Researcher: The site on this bacterial integron gene cassette protein mixes charged side chains, hydrophobic ones and exposed backbone. How does a binder cover the greasy parts while compensating polar groups for the water they lose? We start from an 84-residue minibinder.

Target: MPKILSEPQQSLVSKLKSGAKLHHDLATGLFRLHDGPLRRSVHPATVQSLLAAGVMRKSLAGDCSLA

Starting binder: MKKKLSEMSHEERVEYFKSIMEEYERKNGSESERLWARLLYLHVKLGEIGPDEKIDFSHGGEDNKEYARMAREYIAKYEKRLAQ

Predicted structure:
């Protein structure tokens, strides 16, 4: 059974489905979400848990997308 | 009297995030919460997070060993820079 997503996890997934872009800035370690003009630093534990569950993947350049 | 983050000076933001970091450390917050609060303080202090960026303070996942390891590495790097 897939992992039950928390509210912040589901919110992030929904934003990615809607076309928002998530990038891991490797120099700072920040995960930054760009949703049109909006810029947000996402809690890294939310992102890392989705990566660990296989819901997201991260490229070598730091681009995060739904798997 | 509460200001919006976007209306704070740099020094005010540094003190605001420092107080948040100290609160999480005092309350025995989860490891992820304590590490994120400290990283936020350091990123604001170093100017890497500006006044117009939104910030998620809470997380929706379990504590994550890979995040904790990565966060400790960045914290050590930044604190070493500030000590020089």
């Amino acid at each position: 059974m897939p992992k039950i997503l928390s509210e912040p996890q589901q919110s992030l997934v929904s934003k990615l489905k809607s076309g928002a872009k998530l990038h891991h800035d490797l120099a700072t370690g920040l995960f930054r979400l760009h949703d049109g003009p909006l810029r947000r630093s996402v809690h890294p534990a939310t992102v890392q848990s989705l990566l660990a569950a296989g819901v997201m993947r991260k490229s070598l350049a730091g681009d995060c997308s739904l798997a | 009297m509460k200001k919006k983050l976007s209306e704070m000076s740099h020094e005010e933001r540094v003190e605001y995030f420092k107080s948040i970091m100290e609160e999480y450390e005092r309350k025995n917050g989860s490891e992820s919460e304590r590490l994120w609060a400290r990283l936020l303080y350091l990123h604001v202090k170093l100017g890497e997070i500006g006044p117009d960026e939104k910030i998620d303070f809470s997380h929706g996942g379990e504590d994550n060993k890979e995040y904790a390891r990565m966060a400790r590495e960045y914290i050590a790097k930044y604190e070493k820079r500030l000590a020089q």

Modeller: Each trial probes that question against the running best. All the structures and binding effects here are computed predictions, with no laboratory measurement behind them.

Researcher: Is E53G better or worse for binding than the starting design?

Modeller: Far worse, by prediction, so the start stays. The binder's loop glutamate forms salt bridges with target R32 and R39, lies against R40 and hydrogen-bonds to S41. With glycine, no reliable bound arrangement emerges, suggesting that this side chain is an anchor.

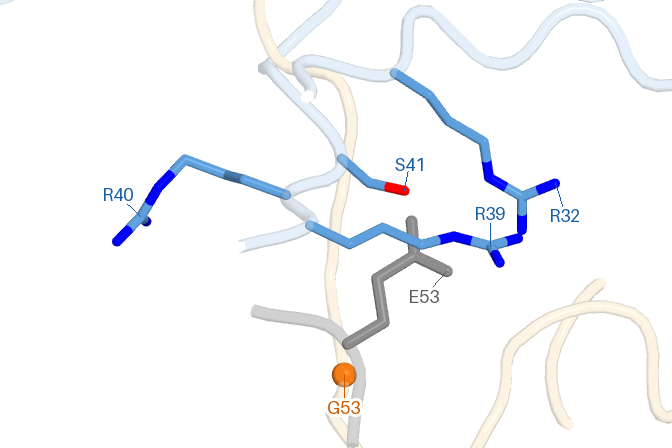
E53G overlaid on the earlier pose, with the old side chain gray, the new residue orange and target R32, R39, R40 and S41 blue. Dashes in these pictures mark polar contacts in a single prediction; some don't hold up in repeat predictions, and the text doesn't count them.

Researcher: Quick question: do K54I, H59A and Y78L make it bind better?

Modeller: Yes, predicted binding goes up, and all three carry forward. Binder I54 keeps the backbone pairing with target R39 and S41 and adds packing against L38, plausibly helped by removing a positive charge beside R40. A59 loses target A45, and L78 gives up a hydrogen bond to target T28. No one substitution can be credited.

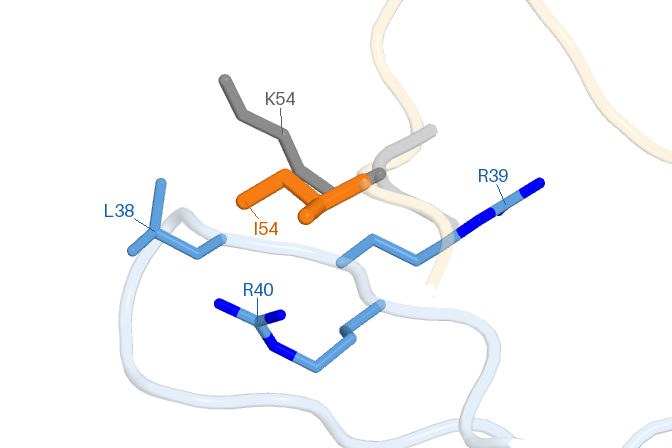
K54I beside target L38, R39 and R40.

Researcher: Does H43N in the binder improve binding?

Modeller: Yes, in the prediction, and it is kept. Both side chains reach from helix 2 to hydrogen-bond with the target's T28 backbone and rest against T28 and L30, so the contacts don't explain the gain.

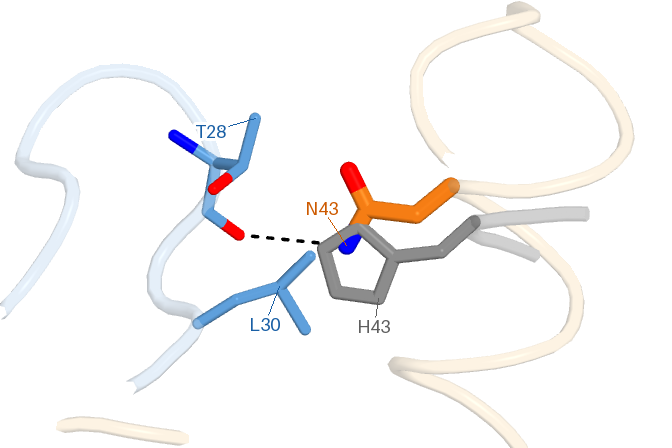
H43N beside target T28 and L30.

Researcher: Can you tell me whether H10Y, W36F and L39M damage the interface?

Modeller: Yes, predicted binding suffers, and they are dropped. Binder position 10 has no lasting target contact, F36 loses target L30, and M39 settles against target G29. Binder E53 and D56 also lose some packing. The cause could lie with any of the three.

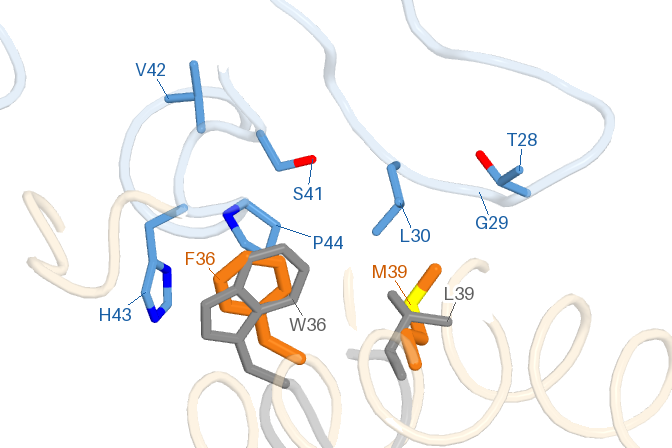
W36F and L39M near target G29, L30, H43 and P44.

Researcher: Tell me whether E33D, W36F and D52E affect binding.

Modeller: They don't appear to in the model, so the running best stands. Binder D33 gains a hydrogen bond to target H43, F36 again loses target L30, and position 52 still only grazes target R39. Gains and losses may cancel.

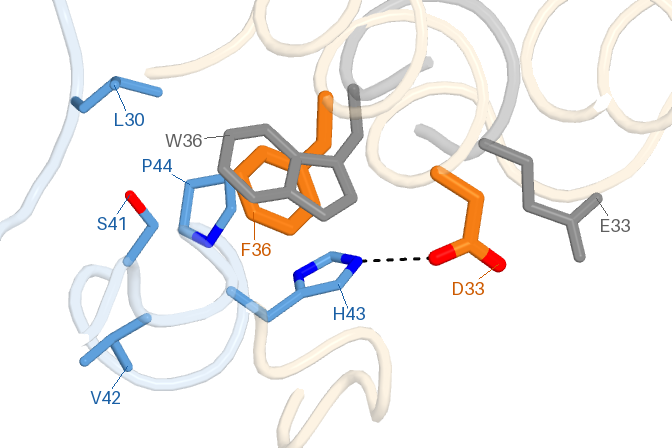
W36F and E33D near target L30, H43 and P44.

Researcher: How would I55V, E62Q and M70F change the interaction?

Modeller: They are predicted to weaken it, and none is kept. Binder positions 55 and 62 remain marginal. In helix 3, position 70 trades target H24 and F31 for Q48, which binder Y67 stops touching. That reshuffle may be the cost, though it isn't isolated.

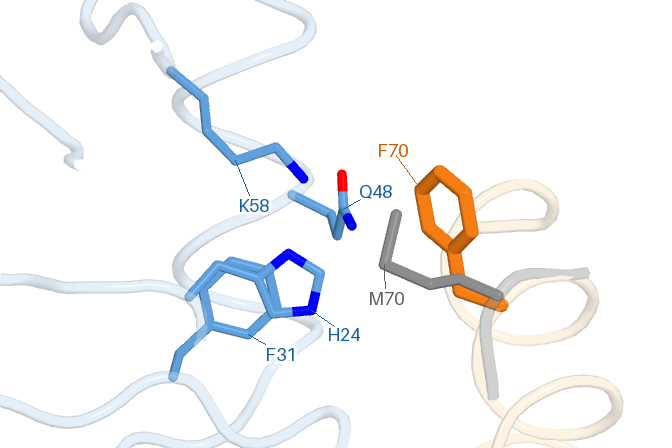
M70F with target H24, F31, Q48 and K58.

Researcher: A colleague thinks L39M alone binds more poorly than the running best. Is that true?

Modeller: No, predicted binding is comparable, and leucine stays. Methionine turns a glancing contact with target G29 into packing, to no evident benefit.

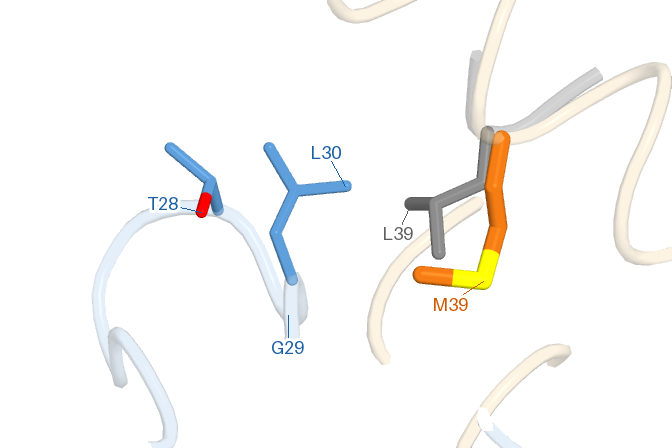
L39M beside target T28, G29 and L30.

Researcher: Do G29L, E33D and W36F make the binder bind better?

Modeller: Yes, computed binding goes up, making this the running best. Binder D33 hydrogen-bonds to target H43, while F36 exchanges target L30 for S41 and keeps H43 and P44. L29 has no stable target contact. Yet the same pair at 33 and 36 is neutral alongside D52E, so L29 may help indirectly, or E52 may mask a gain.

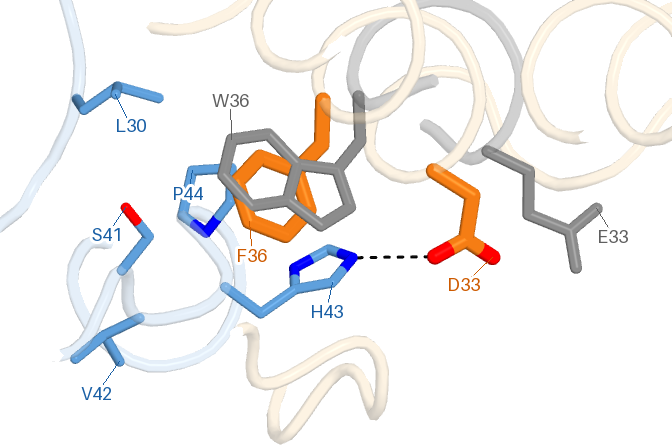
W36F and E33D near target S41, H43 and P44.

Researcher: Does the reversal, F36W, improve binding?

Modeller: No, it makes predicted binding worse, so F36 stays. Tryptophan reaches more of the target, adding L30 and V42, but binder Y67 loses target F31. Perhaps the smaller ring lets neighbouring parts seat better in this design.

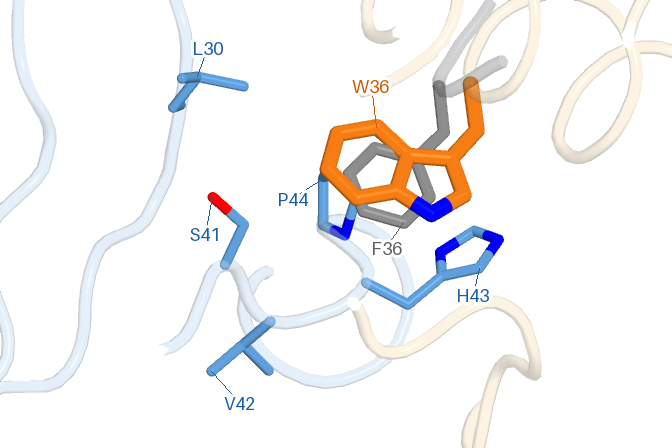
F36W against target L30, S41, V42, H43 and P44.

Researcher: Would S32H, N43S and E53W damage the interface?

Modeller: Yes, predicted binding suffers badly, and they are discarded. The binder has no dependable placement. Losing E53's salt bridge to target R32 is a plausible cause, given E53G, but the other substitutions may contribute.

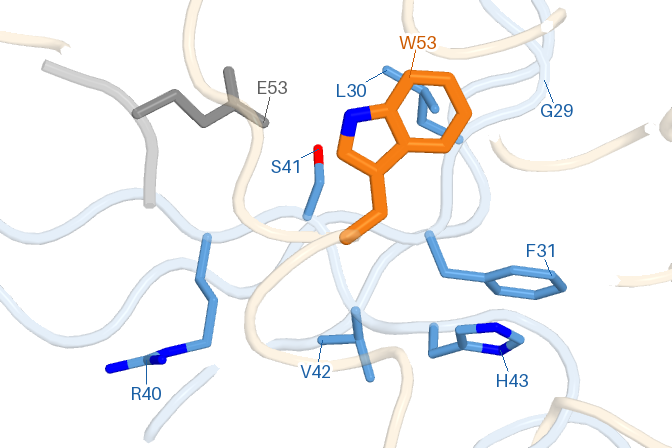
E53W overlaid on the earlier pose, with target L30, F31, R40 and S41.

Researcher: Tell me whether Y74K affects binding.

Modeller: It seems to: modelled binding improves, and K74 carries forward. The helix 3 tyrosine lies against target H24, L26 and G29, whereas lysine hydrogen-bonds to the L26 backbone and touches T28. A flexible donor may suit this target loop better than a ring. Binder F36 also gains target L30 and V42.

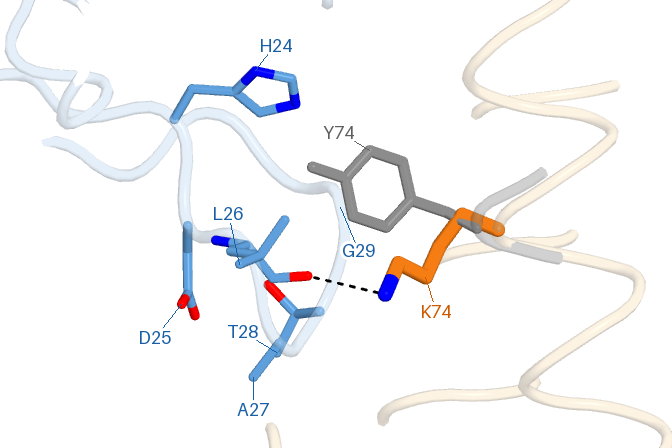
Y74K beside target H24, L26, T28 and G29.

Researcher: How would L39V, E48D and E53V change the interaction?

Modeller: They are expected to weaken it greatly, so the running best stands. Binder V39 has no persistent contact, position 48 loses its backbone hydrogen bond to target R32, and V53 only brushes target R32 and S41. Valine cannot replace glutamate's polar bonds, which probably accounts for part of the loss.

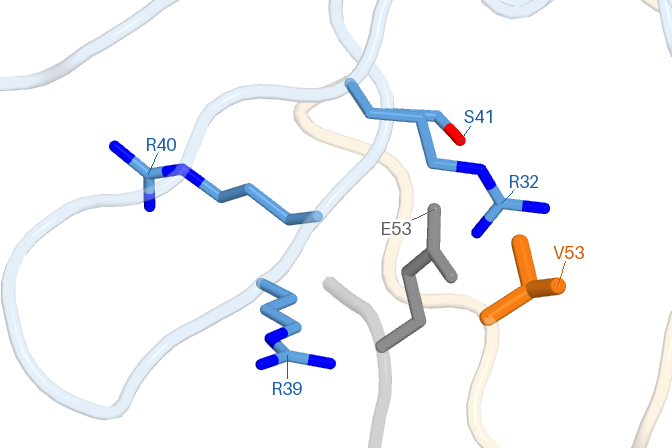
E53V with target R32, R39, R40 and S41.

Researcher: Does a variant with F36T, N43H and N64H bind more poorly or more strongly?

Modeller: Far more poorly, by prediction, with no convincing docked arrangement, so it is dropped. It removes the ring covering target L30 and S41 through P44, undoes the earlier gain at binder position 43, and alters a contact with target Q48. Their shares can't be separated.

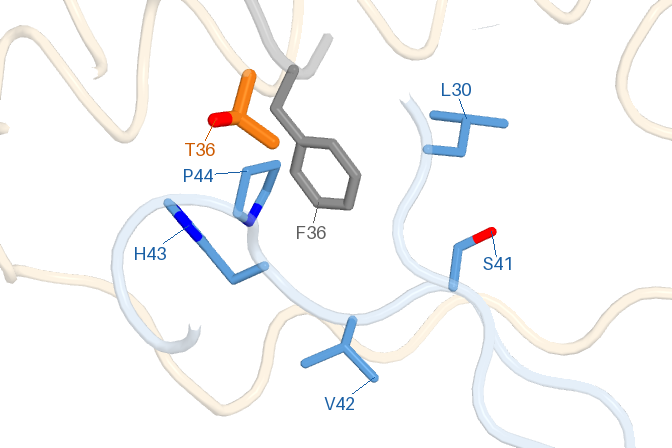
F36T with target L30, S41, V42, H43 and P44.

Researcher: Does L39Q make it bind better?

Modeller: No, predicted binding stays about the same, and leucine remains. Either side chain merely skims target T28, G29 and L30, which may be why polarity matters little here.

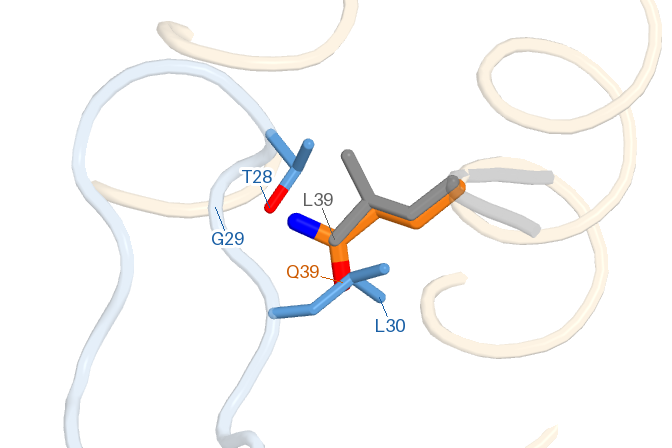
L39Q beside target T28, G29 and L30.

Researcher: Does Y67F improve binding?

Modeller: No, it's roughly neutral in the model, and Y67 stays. Both rings sit against target F31, P44 and Q48, so the hydroxyl looks dispensable.

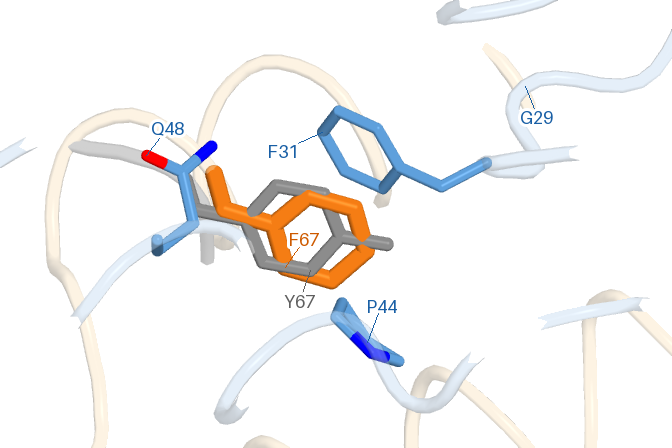
Y67F with target F31, P44 and Q48.

Researcher: Can you tell me whether K74Q damages the interface?

Modeller: No, predicted binding holds, though lysine is retained. Glutamine keeps the hydrogen bond to the target's L26 backbone and adds one to A27. The position apparently needs no positive charge.

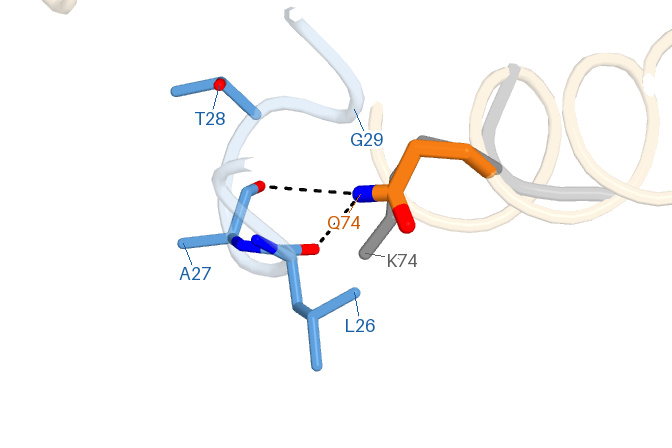
K74Q beside target L26, A27, T28 and G29.

Researcher: Tell me whether N43S alone affects binding.

Modeller: It isn't predicted to, and N43 stays. Serine still touches target T28 but loses the hydrogen bond and the L30 contact. Binder L39 and L40 now meet target L30, perhaps compensating. This also makes N43S a less likely cause of the loss alongside S32H and E53W.

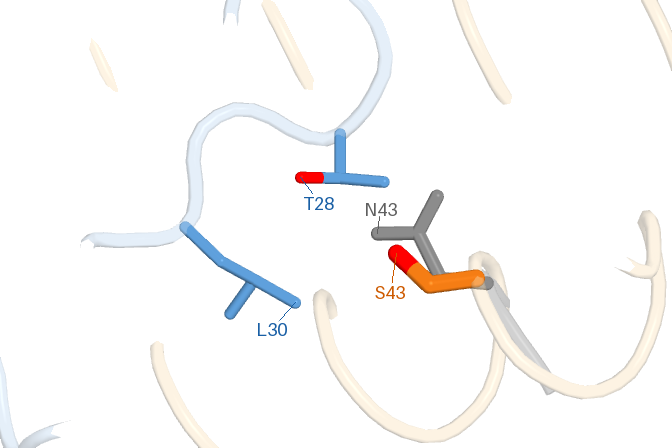
N43S beside target T28 and L30.

Researcher: How would S32A, E53I and D56P change the interaction?

Modeller: They would weaken it severely, the prediction says, leaving no trustworthy complex, and none is kept. The binder loses the acids that pair with target R32 and R40. Proline also lacks an amide hydrogen, which could disrupt position 56's backbone pairing with target S41. Binder S32 is peripheral, but no effect is isolated.

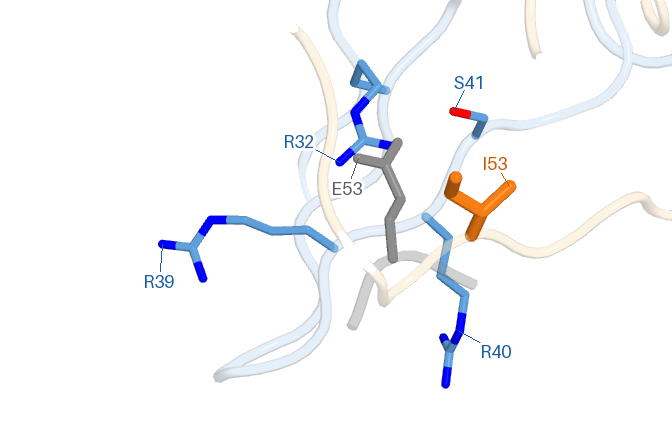
E53I overlaid on the earlier pose, with target R32, R39, R40 and S41.

Researcher: In your opinion, does G61L bind more poorly or more strongly than the running best?

Modeller: Far more poorly in the model, so glycine stays. It lightly touches target Q9, A45, T46 and S49. Leucine presses against target H43 and A45, while binder D33 loses its hydrogen bond and F36 loses target L30 and S41. The bulk probably crowds a close-fitting loop.

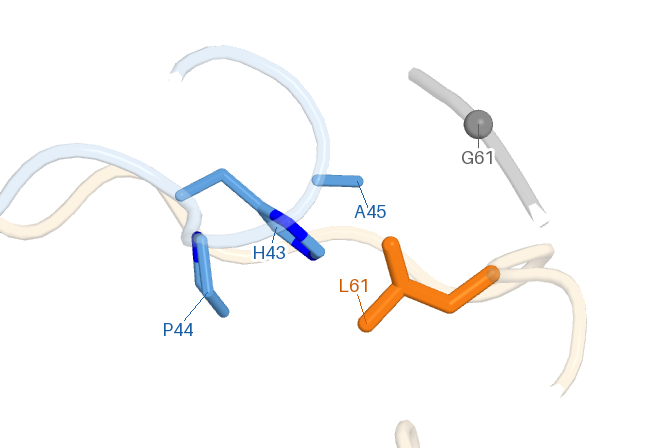
G61L, with the old binder overlaid on the new pose, near target H43, P44 and A45.

Researcher: Which design comes out best overall?

Modeller: The one carrying G29L, E33D, W36F, H43N, K54I, H59A, Y74K and Y78L. It is predicted to bind far better than the start, with a confidently modelled interface.

Final binder: MKKKLSEMSHEERVEYFKSIMEEYERKNLSESDRLFARLLYLNVKLGEIGPDEIIDFSAGGEDNKEYARMAREKIAKLEKRLAQ

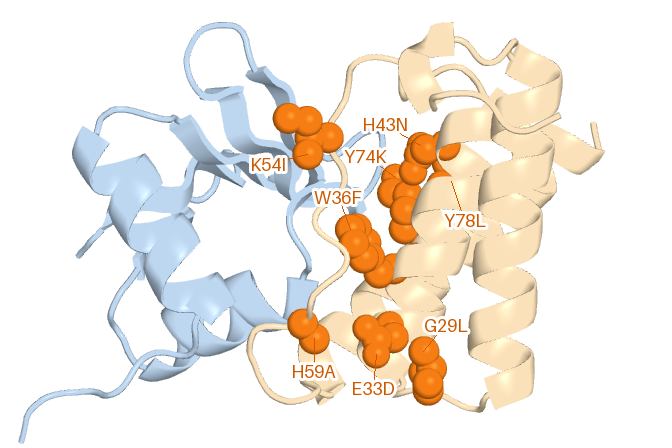
The final complex, with the target pale blue, the binder pale orange and side chains that differ from the start as orange spheres.

Researcher: What does this target want from a binder?

Modeller: The predictions favor a loop that pairs its backbone with the target's R39 to S41 strand. There, binder E53 and D56 offer acids to target R32 and R40, with hydrophobic I54 beside target L38. They favor phenylalanine over tryptophan at binder position 36, with D33 bonding to target H43, and accept either tyrosine or phenylalanine at 67. Facing the target's L26 to T28 loop, they favor a small polar residue at binder position 43 and a flexible hydrogen-bond donor at 74, while 39 is fairly tolerant.

They argue against bulk at binder position 61 and against replacing E53, since every variant lacking it fares far worse. Nor do they reward extra contacts alone, since a larger side chain can touch more of the target while packing is lost elsewhere.